# Mutations in a minibinder against a PepSY domain-containing protein

The target is a PepSY domain-containing protein from Alcaligenaceae.

Target sequence: MRIIKSTMLAMLAASLSIASFTASANEDDWRALQRAKINAAQAVVIATDRIGGYAVELDFDEDDGRGYYEVEVHNGNQKHEVKINANTGKIIKTESDGERRSGGRPEVSLQQAIITAERETQGKAIKADLENRGDRDSYYEVETIRRNTDYEVKIDARSGKVLHIDRDD

Starting binder sequence: MSKEAKKLIEEGKKAANSDPDGYLKAFTKLLLNGTDEDLDEFVETVKKPQKNPVLLQYVEKQREEAKKQ

Co-folded model of the target and the binder:
Amino acid sequence: MRIIKSTMLAMLAASLSIASFTASANEDDWRALQRAKINAAQAVVIATDRIGGYAVELDFDEDDGRGYYEVEVHNGNQKHEVKINANTGKIIKTESDGERRSGGRPEVSLQQAIITAERETQGKAIKADLENRGDRDSYYEVETIRRNTDYEVKIDARSGKVLHIDRDD
Amino acid sequence: MSKEAKKLIEEGKKAANSDPDGYLKAFTKLLLNGTDEDLDEFVETVKKPQKNPVLLQYVEKQREEAKKQ
Repeated sequence: MRIIKSTMLAMLAASLSIASFTASANEDDWRALQRAKINAAQAVVIATDRIGGYAVELDFDEDDGRGYYEVEVHNGNQKHEVKINANTGKIIKTESDGERRSGGRPEVSLQQAIITAERETQGKAIKADLENRGDRDSYYEVETIRRNTDYEVKIDARSGKVLHIDRDD
Repeated sequence: MSKEAKKLIEEGKKAANSDPDGYLKAFTKLLLNGTDEDLDEFVETVKKPQKNPVLLQYVEKQREEAKKQ
């Protein structure tokens, strides 16, 4: 019996396991996002309206079909975390850790970068981060999903120009 | 139309030319707290001064999505 047959079966099984897991996780997020009353960019402005300052991070998570946004906001010398119900737009809680991160308000806001990334991918944002904070080369990294497809979009934080789009099938 | 809705529509009009984040904020507050008529008035009234077609398209899309829920 040839070793090649066993190796091919193991590789196929590993590939199917990875693909099945990724597809299921994206489908759950996609389904929760279809039920949401507000999108990621709107969650960001809810958070900054409550706290002041500017947003540097957004995350979407779901639990039992219910969507939540978490937004990190910097205001003065403080960092805040704001948790928002995606179905109602209500703030569930806020937390302040009292630490200031270096950097400043970028020319392009997190919510503007999110809107750009969603248009470019025809997807919905599940994660967005300001990278290289305080540098002239600072950029947003936005992850969007459309059904079972993931996209990663890099956007210049000064110009709003799309620097790169990666598709992760 | 409530006094709050009139204020948000005026904020959206002022923001439309030069403040995309203020425009989005006003729309979002109105989406959460206003009537369907208030949202329709917002979209129609601020279309003319809005210079950012991507943001206008985004808001129009979100308005239509809200009608389905």

All structures and outcomes here come from computational prediction, not from experiment.

(1) With p.Phe27Met and p.Gln69Glu in place, the target is predicted to be engaged less well than by the starting binder, which is the first template. Phe27, in helix 2, only grazes target Gln42, while the terminal Gln69 hydrogen-bonds to the backbone of target Ala36. Neither replacement makes a lasting contact, and either loss could matter. The template is kept.

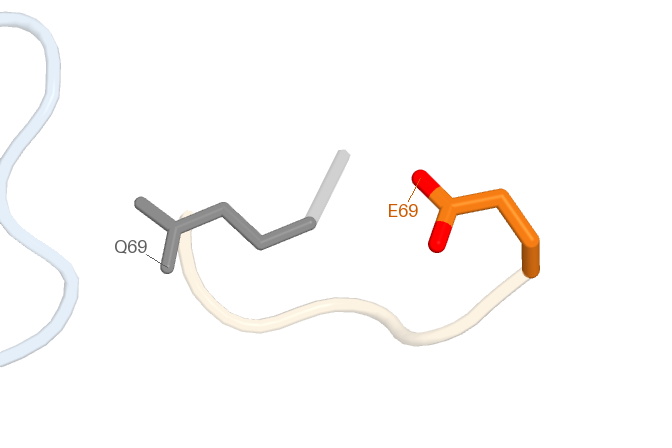
p.Gln69Glu, with the old binder overlaid on the new pose; close-ups show old side chains in gray, new ones in orange and target residues in blue, though none is near enough to draw here. In every panel, a dashed line is a polar contact in that particular model; the description keeps to bonds found in a majority of the models.

(2) Introducing p.Leu31Val and p.Gln57His leaves the predicted affinity about unchanged. Leu31, in helix 2, merely brushes target Lys37, Ile38 and Gln42, whereas valine packs against Lys37. In helix 4, His57 rests on target Arg119, which glutamine hardly reaches. Binder Leu32 meanwhile loses Lys37, so contacts may simply be traded. Neither mutation is retained.

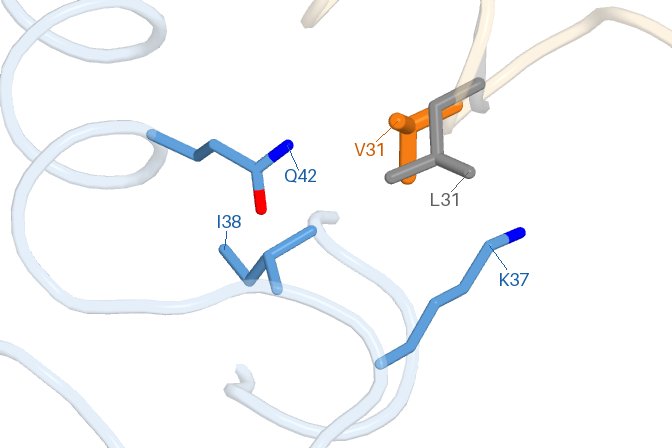
p.Leu31Val beside target Lys37, Ile38 and Gln42.

(3) The p.Asp21Asn and p.Leu24Phe form of the binder is predicted to grip the target far less tightly. Both sites are in helix 2. Asn21 keeps the aspartate's hydrogen bonds to target Ser109 and Gln111 and adds Gln112. Phe24, like leucine, lies against target Ala41 and Val45, but exchanges Gln111 for Gln42. The contacts do not explain so large a drop, although the ring may fit poorly. The template stands.

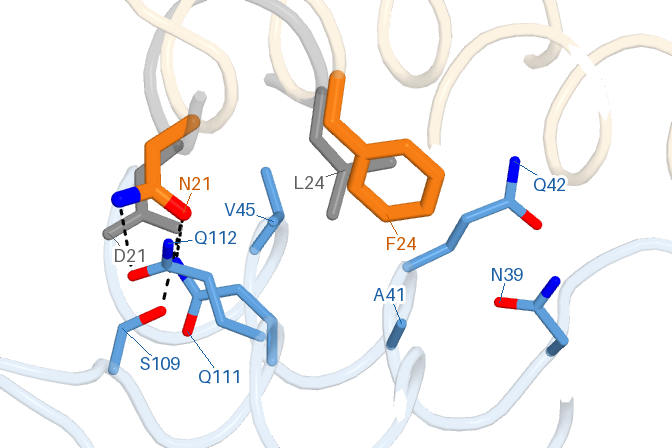
p.Leu24Phe and p.Asp21Asn near target Ala41, Val45, Ser109 and Gln111.

(4) With p.Leu31Val and p.Leu32Ile, the binder is expected to bind more tightly. Val31 again packs against target Lys37 and now also forms a backbone hydrogen bond with it. Ile32 keeps leucine's contacts with target Ile46 and Gly89 and swaps Lys37 for Ile38. The β-branched pair may suit this largely nonpolar patch, though valine brought no net gain in variant 2. This variant becomes the template.

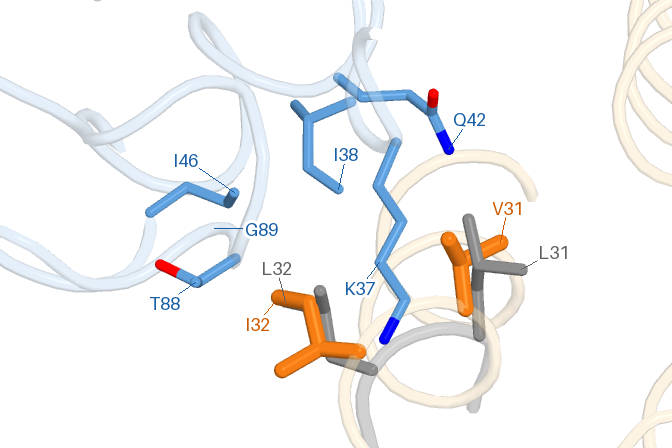
p.Leu32Ile and p.Leu31Val with target Lys37, Ile38, Ile46 and Gly89.

(5) With p.Lys25His, p.Tyr58Arg and p.Gln62Tyr in place, modelled engagement of the target is much poorer. His25 hydrogen-bonds to target Asp49 but lacks the lysine's salt bridge. In helix 4, Arg58 gives up tyrosine's packing on target Ile115, and Tyr62 loses glutamine's hydrogen bonds to target Gln42 and the Lys37 backbone. Both helices probably suffer, and all three mutations are discarded.

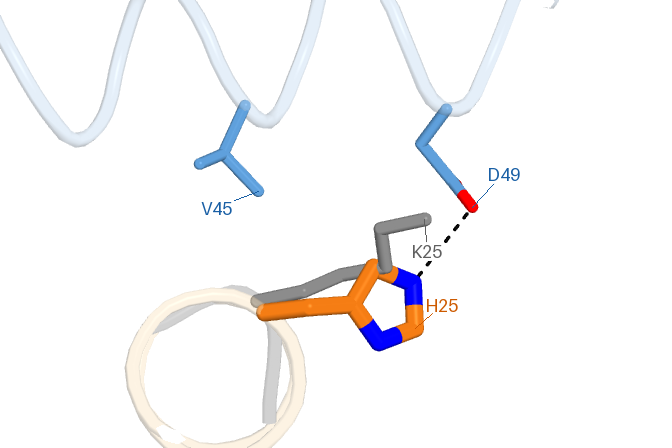
p.Lys25His next to target Val45 and Asp49.

(6) Introducing p.Val31Asn and p.Ile32Leu has little effect on the computed affinity. Asn31 only skims target Lys37, and Leu32 holds target Ile46 and Gly89 but not Ile38. Elsewhere, binder Tyr58 recovers a hydrogen bond to target Asn39, which may compensate. The Val31 and Ile32 pair thus seems dispensable, but it stays in the template.

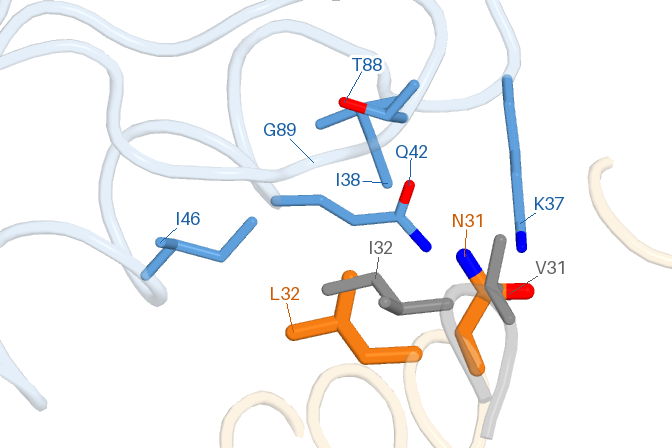
p.Ile32Leu and p.Val31Asn facing target Lys37, Ile38, Ile46 and Gly89.

(7) The variant carrying p.Leu24Tyr and p.Ile32Tyr is predicted to hold the target much more weakly. In the template, Leu24 lies on target Ala41, Val45 and Gln111, and Ile32 on target Ile38, Ile46 and Gly89. The variant cannot be placed reliably, so its contacts are unknown. Tyrosine may be too bulky for one or both sites. The template is unchanged.

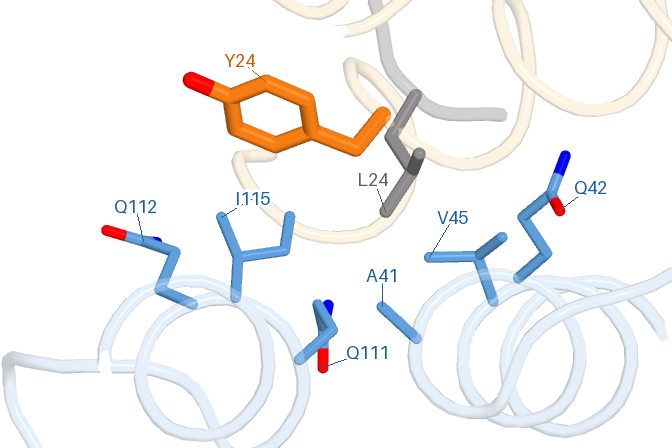
p.Leu24Tyr, overlaid on the template's pose, near target Ala41, Val45 and Gln111.

(8) With p.Val54Glu, p.Tyr58His and p.Ala66Leu, all in helix 4, tighter binding is expected. Val54 packs only on target Arg119. Glutamate forms a salt bridge with that arginine, hydrogen-bonds to target Gln112 and Thr116, and lies along Ile115 and Thr116. His58 keeps the contact with Ile115 and hydrogen-bonds to target Asn39, while Leu66 reaches target Lys37, with which alanine has no stable contact. Each could contribute, and all three enter the template.

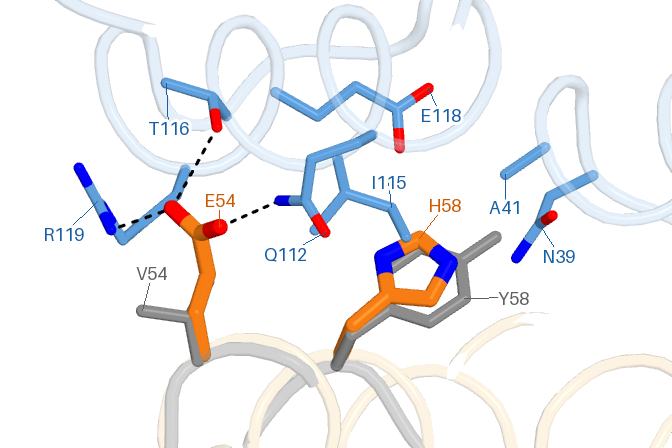
p.Val54Glu and p.Tyr58His with target Asn39, Gln112, Ile115, Thr116 and Arg119.

(9) With p.Leu24Gln and p.Leu55Met in place, the target is predicted to be engaged far less well. Gln24 leaves target Ala41 and Val45 for Ile115, and Met55 loses leucine's faint contact with Ile115. The salt bridge from binder Lys29 to target Asp49 also disappears. A polar amide is plausibly a poor partner for the alanine and valine surface. Neither mutation is kept.

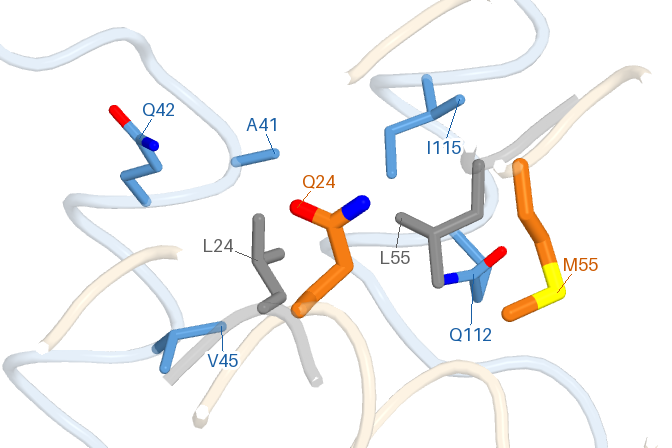
p.Leu24Gln and p.Leu55Met near target Ala41, Val45 and Ile115.

(10) Introducing p.Thr28Met and p.Asn33Glu sharply lowers the predicted affinity. Thr28, in helix 2, packs against target Gln42 and Ile46 and hydrogen-bonds to Gln42. Methionine extends the packing to target Ile38 but loses the hydrogen bond, and binder Lys29 parts from target Asp49. Position 33 has no persistent contact in either form, which suggests, without proving, that the cost arises at position 28. The template is retained.

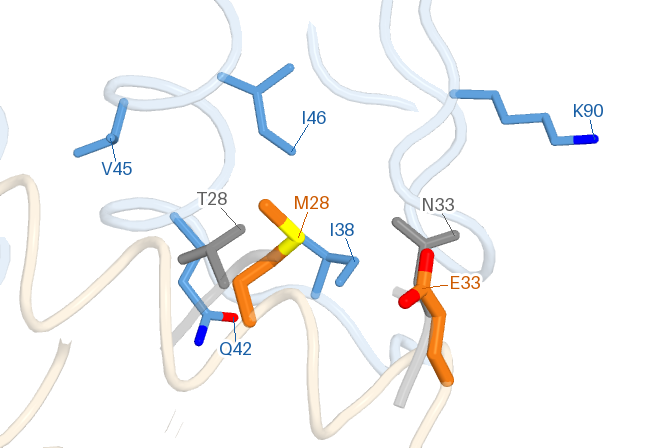
p.Thr28Met and p.Asn33Glu with target Ile38, Gln42, Ile46 and Lys90.

(11) The p.Tyr23Phe and p.Phe27Tyr form is predicted to grip the target more tightly. In helix 2, position 23 stays clear of the target and position 27 still only grazes target Gln42. Binder Gln62 even loses contact with target Asn39. The contacts do not account for the gain, which might reflect packing within the binder. Both mutations are carried forward.

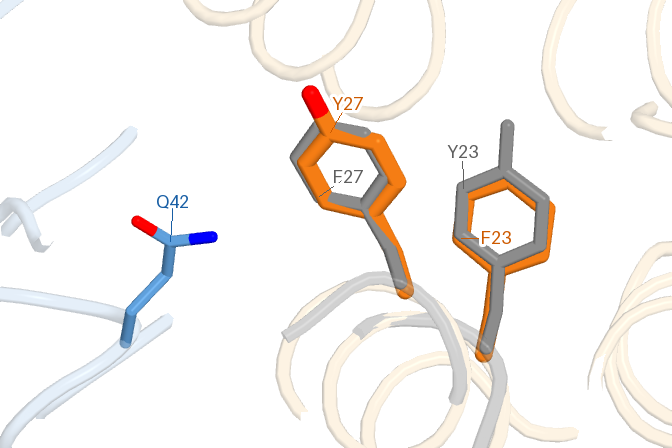
p.Phe27Tyr and p.Tyr23Phe, with target Gln42.

(12) With p.Asp21Asn and p.Val31Met, the binder is expected to bind less tightly. Asn21 preserves the hydrogen bond to target Gln111. Met31 still packs on target Lys37 but lacks the backbone hydrogen bond, and binder Gln69 lets go of target Arg35. Since Asn31 is tolerated without that bond in variant 6, methionine's length or the lost charge at position 21 may matter more. The template stays.

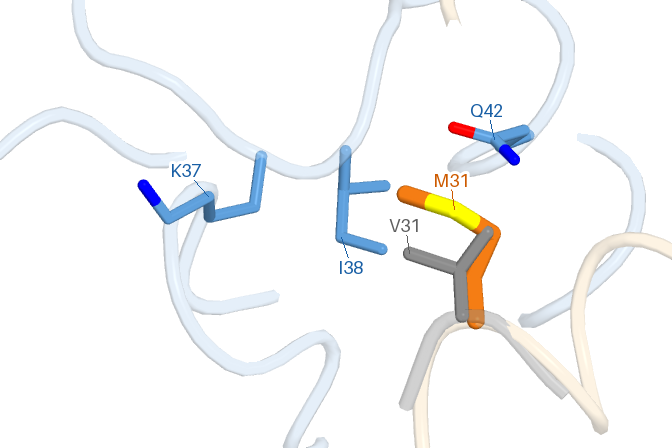
p.Val31Met beside target Lys37, Ile38 and Gln42.

(13) With p.Leu24His and p.Glu54Tyr in place, computed engagement of the target is much worse. His24 keeps target Ala41 but trades Val45 for Gln42 and Ile115. Tyr54 packs only on target Arg119, without the glutamate's hydrogen bonds to Gln112 and Thr116, and binder His58 loses its bond to target Asn39. Either ring could be responsible, and both are dropped.

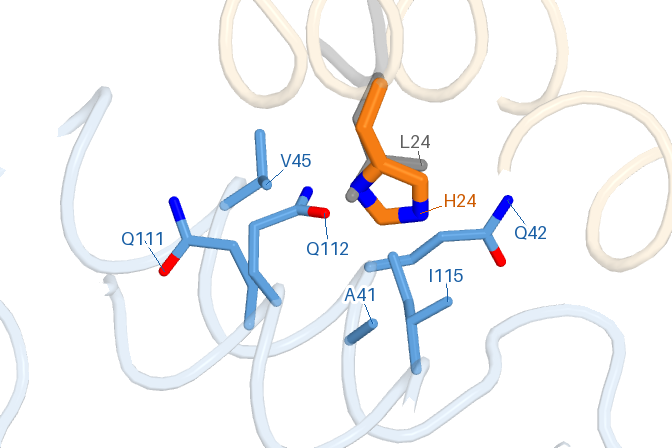
p.Leu24His among target Ala41, Gln42, Val45 and Ile115.

(14) Introducing p.Lys7Glu and p.Lys25Arg leaves the modelled affinity essentially as it is. Position 7, in helix 1, makes no regular contact before or after. Lys25 packs on target Val45 and Asp49, whereas arginine gives up Val45 and forms a salt bridge with Asp49. Either long, positive side chain appears to suit this acidic neighbor. The template keeps both lysines.

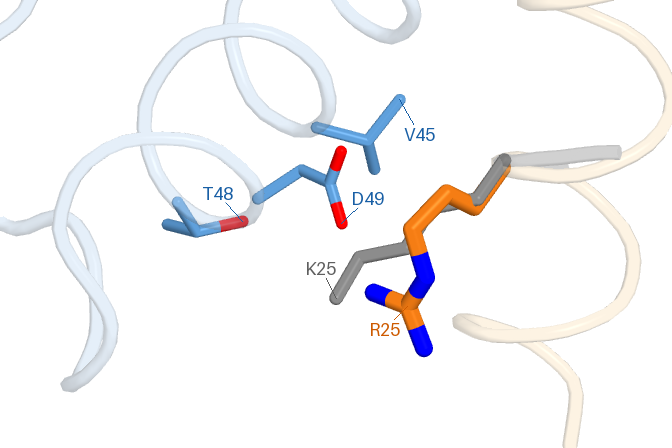
p.Lys25Arg with target Val45, Thr48 and Asp49.

(15) The form with p.Tyr27Leu, p.Asn52His and p.Glu54Asp is predicted to grip far less tightly. Leu27, like tyrosine, scarcely meets target Gln42, and His52, in a loop, loses a marginal contact with target Gln112. Asp54 forms a salt bridge with target Arg119 but no longer reaches Gln112, Ile115 or Thr116. Charge alone may therefore be insufficient at position 54, although the other mutations could share the cost. None is adopted.

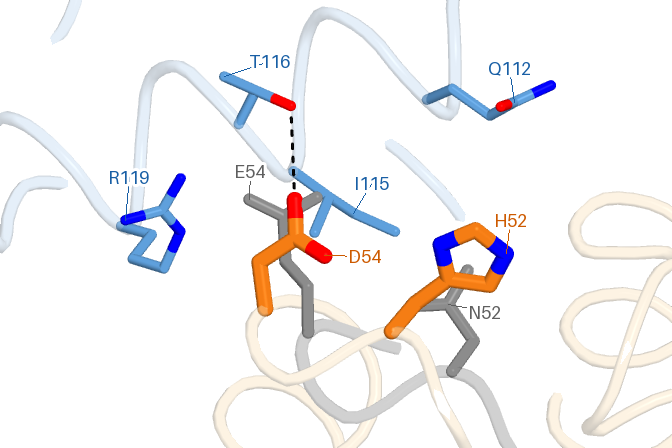
p.Glu54Asp and p.Asn52His near target Gln112, Ile115, Thr116 and Arg119.

(16) With p.Glu54His and p.Leu66Gln, much weaker binding is expected. Of the glutamate's target contacts, His54 retains only Arg119. Gln66 largely withdraws from target Lys37, and binder Gln69 loses its hydrogen bonds to the backbone of target Arg35 and Ala36. Helix 4 seems to loosen at both ends, and the template is kept.

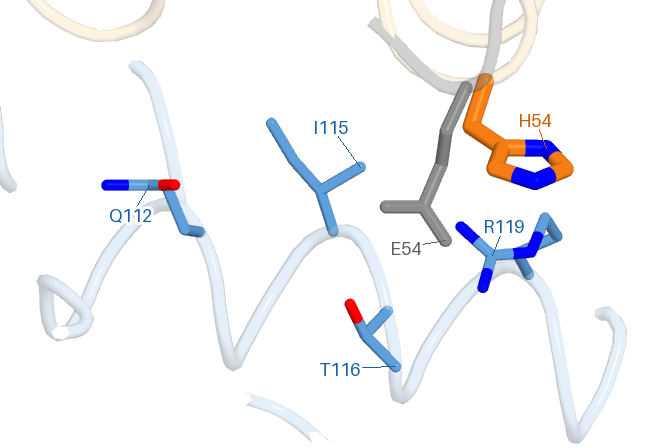
p.Glu54His with target Gln112, Ile115, Thr116 and Arg119.

The best design overall is variant 11, which carries p.Tyr23Phe, p.Phe27Tyr, p.Leu31Val, p.Leu32Ile, p.Val54Glu, p.Tyr58His and p.Ala66Leu. Its interface is modelled with confidence, and its predicted binding is far better than that of the starting binder.

Final binder sequence: MSKEAKKLIEEGKKAANSDPDGFLKAYTKLVINGTDEDLDEFVETVKKPQKNPELLQHVEKQREELKKQ

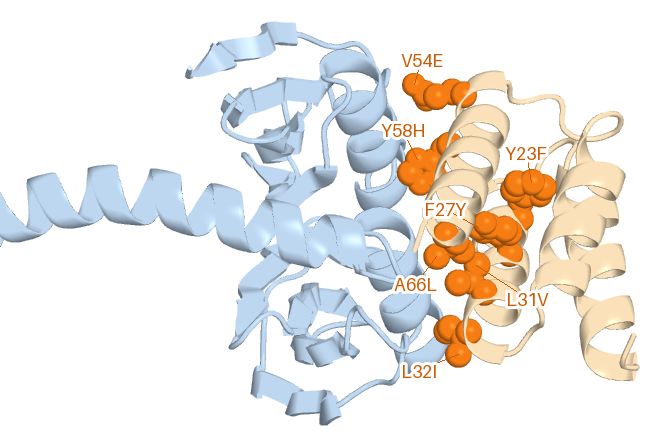
The final complex, with the target in pale blue, the binder in pale orange and side chains that differ from the start as orange spheres.

Against this target, the predictions favor an interface carried by binder helices 2 and 4, though no mutation is tested alone. In helix 2, they favor leucine at position 24 against target Ala41 and Val45, a small hydrogen-bonding threonine at 28 against Gln42, and isoleucine or leucine at 32 against Ile46 and Gly89. Positive side chains at 25 and 29 complement target Asp49, Asp21 bonds to target Gln111, and position 31 accepts valine or asparagine. Phe23 with Tyr27 is also favored, for reasons the contacts do not reveal.

In helix 4, the predictions favor glutamate at 54, long enough to span target Gln112, Thr116 and Arg119. His58 and Gln62 supply hydrogen bonds to target Asn39 and Gln42, respectively, Leu66 packs on target Lys37, and the terminal Gln69 binds the nearby target backbone. The changes to avoid, each seen only in variants predicted to bind worse, are aromatic or polar residues at 24, asparagine at 21, methionine at 28 or 31, tyrosine at 32, aspartate or a ring at 54, and arginine at 58 with tyrosine at 62.